The surface that the binder covers on its target, the phosphate regulon response regulator PhoB from Sphingobacteriaceae, spans one helix, a nearby loop and the start of another helix. It mixes nonpolar side chains with acidic ones.

The target sequence is: MKRTNILVIEDDHAIRDIVSYVLWSEGYDVLTCDTLEPLEQIAACRPELIVLDEWINAREGTMLCKEIKKIHQLARVPVIILSTASDIEQIALSCKADGFVHKPFDVDVLLAEIKKCLTKNADAISHQ

The starting design, a 63-residue minibinder, is: MNFLELFREFIEAYDDKMSPSAKSQADKLFRRLERVEDKGDDEDLEEFFEPFIDYILSLIQSQ

Predicted complex (target, then binder):
């Protein structure tokens, strides 16, 4: 049985490790990054969903989200933004992210957002 | 060393400092760690002791 591949991009090691652990315990395959990687390297991971912090080492992760949505290899991959920002919904909309989760987060809220994005993406594929 | 017992002792020591929301998160994370131990993956528990502690402390600071 193939496990869904999730890429987590987060520079805070405690958040990265807790998210990785929770997703692994739910049956996902998890890859982690603590930096903004080139799109070629992200595409090589063949992620089925990306969890992306708004800020990675003081750089804007939302710019990476915009770039992801522009290339055919990754444009259909759901992206969930993690942020402490009170206007996170507007931030997610502006970079065309598929979902968002406030930090600090309830692990069940994160899991629900992931399942929602994966289900929505699967339905879109099946109606084409 | 029993890392689940250390996690439990930490949660109990900070019980008075946690909001109901923080307690709910700590309990959920602890239950997930229990499932890992039940499956015999004790080495993972050692790796997650400090991240677990750090995350719970961050929840306390945010309340």
């Amino acid at each position: 049985m193939k496990r869904t591949n999730i890429l987590v991009i987060e520079d805070d090691h405690a958040i990265r490790d807790i998210v990785s652990y929770v997703l692994w315990s739910e049956g996902y395959d998890v890859l982690t990054c603590d930096t903004l990687e080139p799109l070629e390297q992200i595409a090589a991971c063949r992620p089925e969903l990306i969890v992306l912090d708004e800020w990675i080492n003081a750089r804007e992760g939302t710019m990476l989200c915009k770039e992801i949505k522009k290339i055919h290899q990754l444009a259909r991959v759901p992206v969930i933004i993690l942020s402490t920002a009170s206007d996170i919904e507007q931030i997610a909309l502006s970079c065309k992210a598929d979902g968002f989760v406030h930090k600090p987060f309830d692990v069940d809220v994160l899991l629900a957002e992931i399942k929602k994005c994966l289900t929505k993406n699967a339905d879109a594929i099946s109606h084409q | 060393m029993n890392f689940l017992e250390l996690f439990r002792e930490f949660i109990e020591a900070y019980d008075d400092k946690m909001s109901p929301s923080a307690k709910s998160q700590a309990d959920k994370l602890f239950r997930r760690l229990e499932r890992v131990e039940d499956k015999g993956d004790d080495e993972d528990l050692e790796e997650f002791f400090e991240p677990f502690i750090d995350y719970i402390l961050s929840l306390i600071q945010s309340q």

The binder's second and third helices face the target's Ile18, Tyr21 and Pro104 and the acids Asp17, Glu26, Asp106 and Asp108. All structures and binding outcomes here come from computational prediction, and none is measured. Each variant carries mutations in the binder and is compared with the parent, the best design up to that point.

With Gln25 to Ser introduced, predicted affinity falls. In the parent, this second-helix glutamine rests against the target's Asp106 and hydrogen bonds to the backbone of Val107. Serine is probably too short to do the same, and the variant cannot be placed reliably on the target.

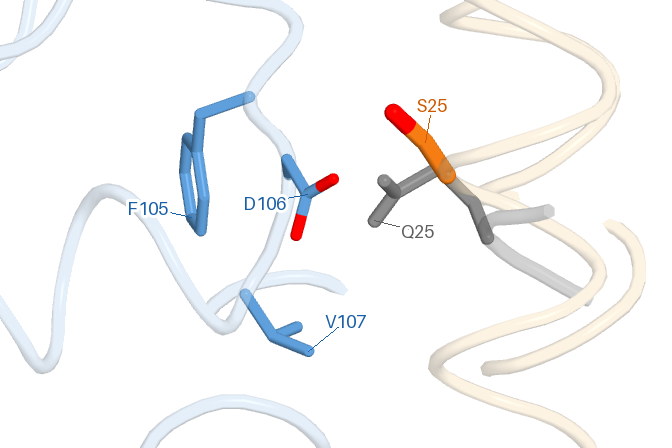
Gln25 to Ser beside the target's Phe105, Asp106 and Val107, with the old side chain gray, the new one orange and target residues blue. Here and below, any dashes link polar atoms that lie close in one sampled model; the text goes by what most predictions agree on, which may be fewer bonds.

The model indicates that Phe48 to Ala with Leu59 to Met greatly strengthens the interface. Both third-helix positions keep their target partners, Tyr21 and Pro104 respectively. Around them, the binder's Phe52 gains contact with the target's Ile18 and Tyr21, while Leu33 and Val36 lose their packing against Tyr21 and Arg32 leaves Val22. Removing a bulky ring may let the third helix settle closer, although neither mutation is tested alone. This variant becomes the parent.

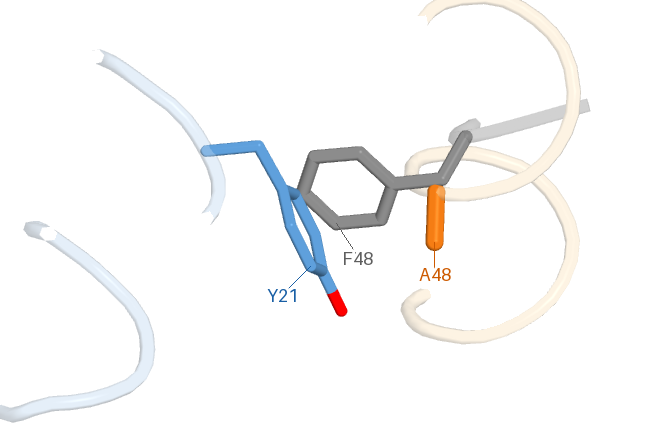
Phe48 to Ala at the target's Tyr21, with the old binder superposed on the new pose.

After Lys28 to Glu and Tyr55 to Leu, predicted affinity is far lower, and no dependable binding mode emerges. Glutamate puts a negative charge where lysine forms a salt bridge with the target's Asp106. Leucine lacks the hydroxyl with which tyrosine, lying against the target's Ile18, can bond to the Phe105 backbone. Either change could be responsible.

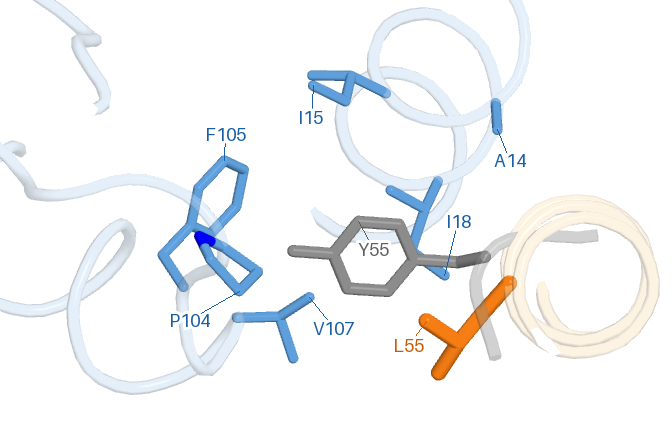
Tyr55 to Leu, superposed on the parent's pose, near the target's Ile15, Ile18, Pro104 and Phe105.

With Pro51 to Ala in place, computed affinity rises. Alanine keeps the contact with the target's Asp17, while the binder's Asp44 and Glu47 now meet Tyr21, Asp44 through a hydrogen bond. Proline disrupts helical backbone bonding, so its removal plausibly lets the third helix sit better. The mutation is carried forward.

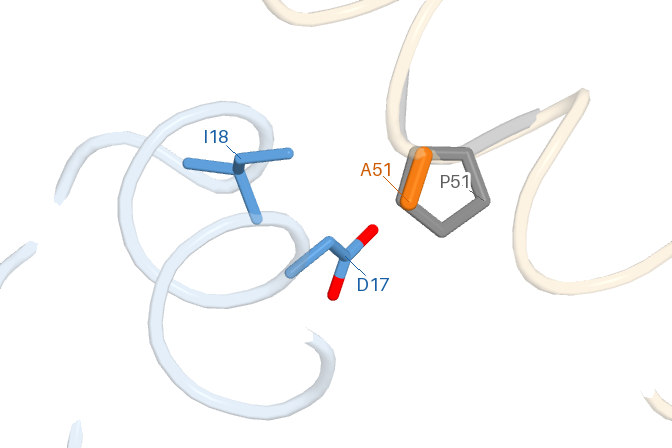
Pro51 to Ala beside the target's Asp17 and Ile18.

According to the model, Ala51 to Ile strengthens the interface. Where alanine reaches only the target's Asp17, isoleucine also meets Ile18 and Tyr21, apparently filling a nonpolar space between them. The binder's Arg32 regains the target's Val22, Glu47 leaves Tyr21, and Asp54 no longer lies close to the like-charged Asp17. Ile51 joins the parent.

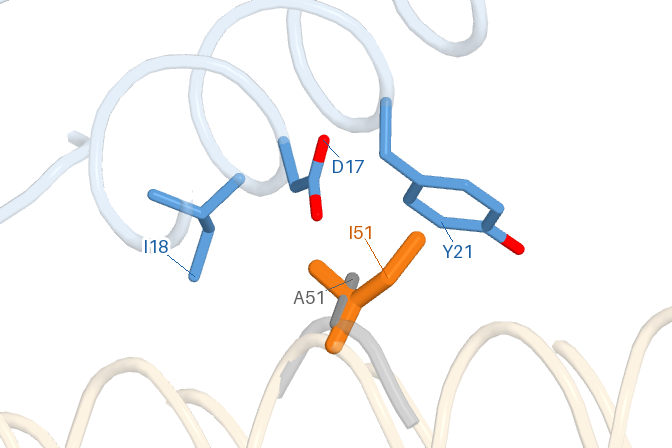
Ala51 to Ile among the target's Asp17, Ile18 and Tyr21.

After Lys28 to Val, predicted affinity is about the same. Valine gives up the salt bridges to the target's Asp106 and Asp108 and only grazes that region, while the binder's Arg32 loses Val22. These charge pairs therefore seem dispensable, though the parent keeps its lysine.

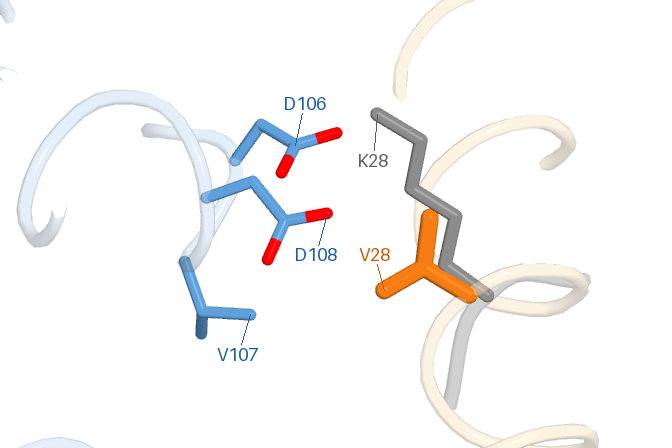
Lys28 to Val near the target's Asp106, Val107 and Asp108.

With Glu47 shortened to Asp, modelled affinity holds steady. Neither acid makes a lasting contact with the target from this third-helix position, which fits the neutral result. The parent is unchanged.

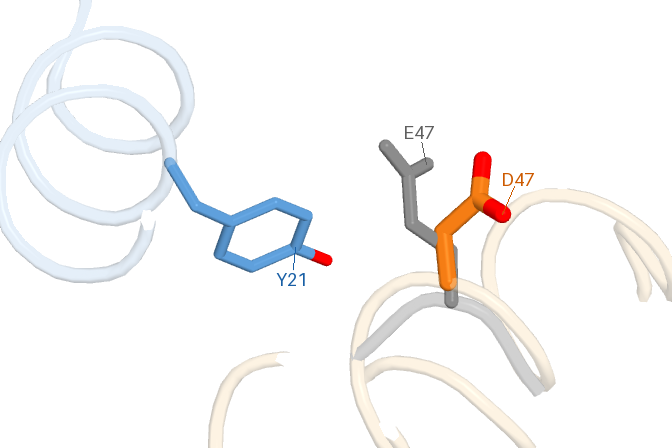
Glu47 to Asp near the target's Tyr21.

In the model, Val36 to Trp weakens the interface. Valine, on the second helix, only brushes the target's Tyr21, whereas tryptophan hydrogen bonds to it and lies against both Tyr21 and Trp24. The binder's Arg32 also gains a bond to the target's Ser25, but Asp44 loses its bond to Tyr21. The large ring may disturb a better arrangement around that tyrosine, so added contact need not mean improvement.

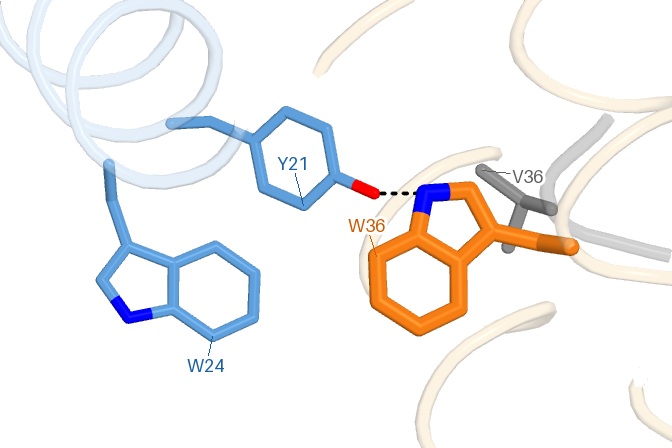
Val36 to Trp beside the target's Tyr21 and Trp24.

After Arg32 to Asn together with Glu47 to Asp, expected affinity is far lower, and the binder's placement is uncertain. The parent's arginine extends from the second helix across the target's Val22 and pairs with Glu26 and Asp108. Asparagine has neither the length nor the charge for this. Since Glu47 to Asp is neutral alone, losing the arginine is the likely cause.

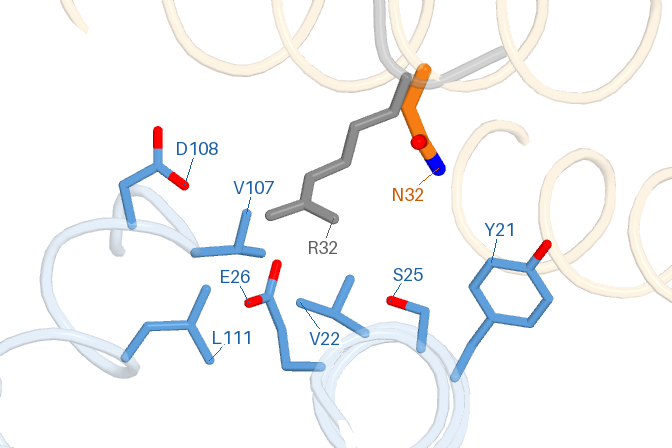
Arg32 to Asn, superposed on the parent's pose, near the target's Val22, Glu26 and Asp108.

With Lys28 to Met introduced, predicted affinity falls. Methionine cannot form salt bridges and hardly reaches the target's Asp106 and Asp108. Valine loses the same charge pairs without a penalty, however, so the contacts do not explain this result.

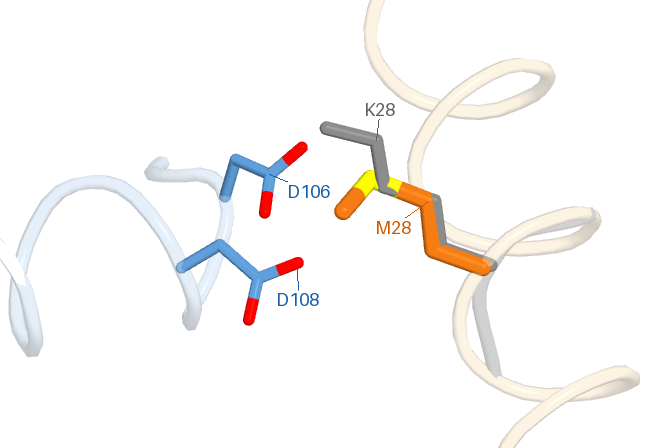
Lys28 to Met near the target's Asp106 and Asp108.

The model has Arg32 to Tyr with Tyr55 to Leu greatly weakening the interface, leaving no trustworthy pose. One mutation removes the positive charge facing the target's Glu26 and Asp108. The other removes a ring that lies against the target's Ile15 and Ile18 and bonds to the Phe105 backbone. Their effects cannot be separated.

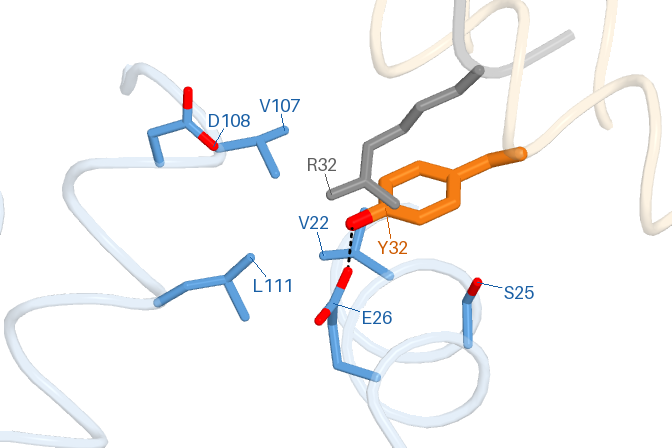
Arg32 to Tyr near the target's Val22, Glu26 and Asp108.

After Leu29 to Met and Tyr55 to Gln, computed affinity is far lower, again without a reliable pose. Both original residues contact the target's Ile18. Methionine stays nonpolar, whereas glutamine can hydrogen bond but lacks tyrosine's broad ring. Suspicion falls on position 55, although it is not changed alone.

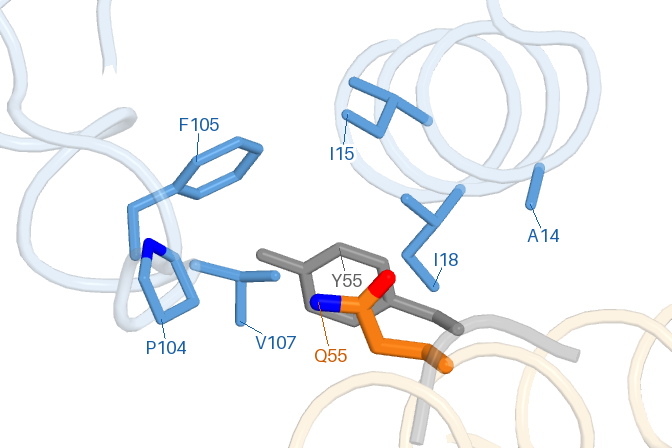
Tyr55 to Gln near the target's Ile15, Ile18, Pro104 and Phe105.

With Glu47 to Arg and Ile51 to Met combined, predicted affinity drops. Arginine, like the glutamate before it, finds no stable partner. Methionine keeps the target's Asp17 and Tyr21 but loses Ile18, suggesting that a flexible, unbranched chain fits this space less well.

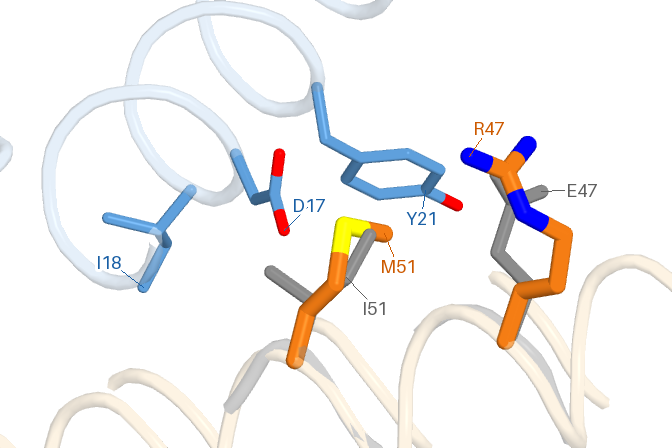
Ile51 to Met and Glu47 to Arg near the target's Asp17, Ile18 and Tyr21.

The model finds that Gln25 to Ala weakens the interface. Alanine only skims the target's Asp106, giving up both the packing against Val107 and the bond to its backbone. As with serine, the side chain seems too short.

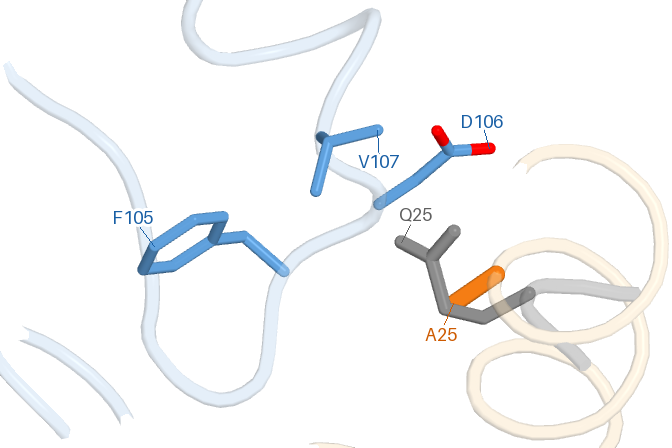
Gln25 to Ala beside the target's Phe105, Asp106 and Val107.

After Glu47 to Arg with Ser58 to Tyr, predicted affinity is higher. Arginine now lies against the target's Tyr21. Serine at position 58 of the third helix scarcely meets the target's Asp12 and Ala14, but tyrosine reaches the nonpolar Ile15 and Pro104, and the binder's Tyr55 gains packing against Phe105. The wider nonpolar coverage plausibly helps, though Arg47 may share the credit. Both mutations pass into the parent.

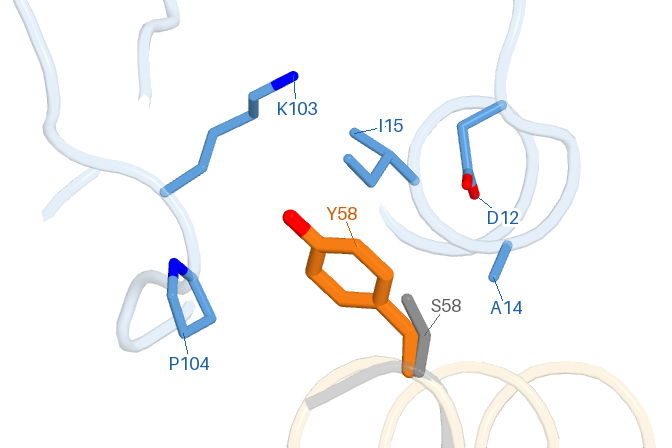
Ser58 to Tyr near the target's Asp12, Ala14, Ile15 and Pro104.

With Arg32 to Ile and Gly40 to Val introduced, modelled affinity falls. Isoleucine loses the salt bridge to the target's Glu26 and only grazes Val22, while valine, in a binder loop, makes marginal contact with Trp24. The binder's Arg35 takes over the pairing with Glu26, but Asp44 loses its hold on the target's Tyr21. The substitute salt bridge appears insufficient to offset the two mutations.

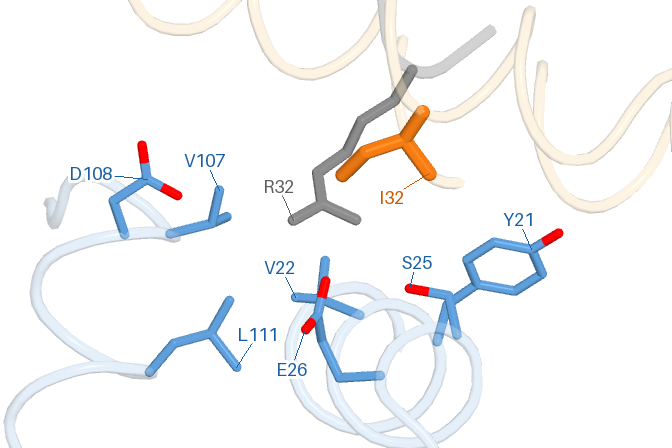
Arg32 to Ile near the target's Tyr21, Val22, Ser25 and Glu26.

By the model's account, Arg47 to Tyr with Ile51 to His weakens the interface. Tyrosine keeps the contact with the target's Tyr21, and the binder's Tyr55 gains Ile15. The more polar histidine, however, retains only the target's Asp17 and abandons Ile18 and Tyr21, which is the likelier source of the decline.

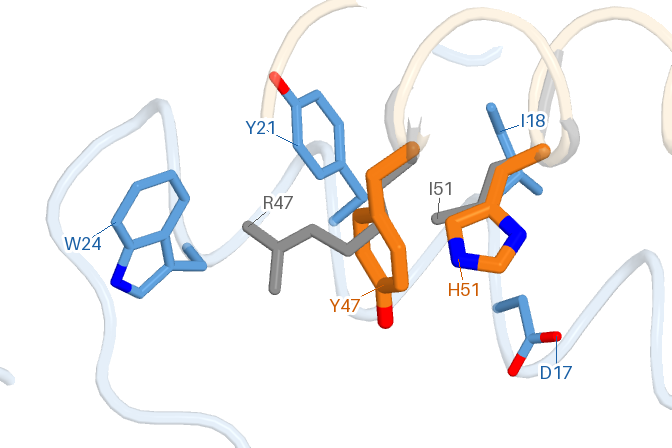
Ile51 to His and Arg47 to Tyr near the target's Asp17, Ile18, Tyr21 and Trp24.

The best design overall carries Arg47, Ala48, Ile51, Tyr58 and Met59, all on the third helix. Its interface is predicted with confidence, and its expected binding is far better than that of the starting design.

Its sequence is: MNFLELFREFIEAYDDKMSPSAKSQADKLFRRLERVEDKGDDEDLERAFEIFIDYILYMIQSQ

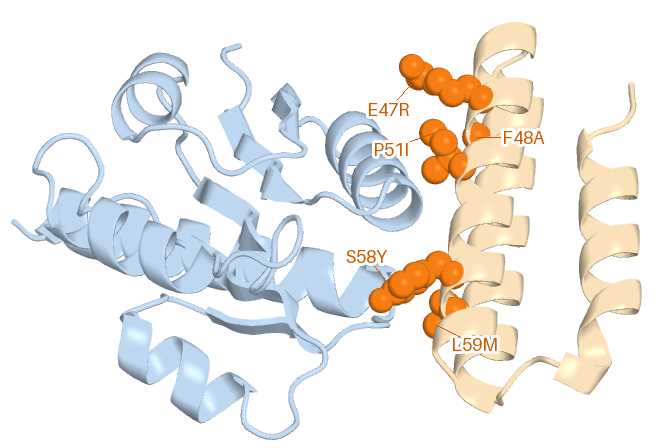
The final complex, with the target pale blue, the binder pale orange and side chains that differ from the start as orange spheres.

The predictions favor a binder that covers the target's Ile15, Ile18, Tyr21 and Pro104 with closely fitted side chains. On the third helix, this means a branched nonpolar residue at 51, supported by Phe52, and tyrosine at 55 to combine packing with a bond to the target's backbone. The pairs Ala48 with Met59 and Arg47 with Tyr58 are each favored together, and Asp44 supplies a hydrogen bond to the target's Tyr21.

On the second helix, the predictions favor glutamine at 25, long enough to reach the target's Val107 backbone, and arginine at 32, facing Glu26. Position 28 accepts lysine or valine but fares worse with methionine. Short side chains at 25, tryptophan at 36 and proline at 51 are disfavored. So are the variants that replace Arg32, Tyr55 or Ile51, although each of these also carries a second mutation.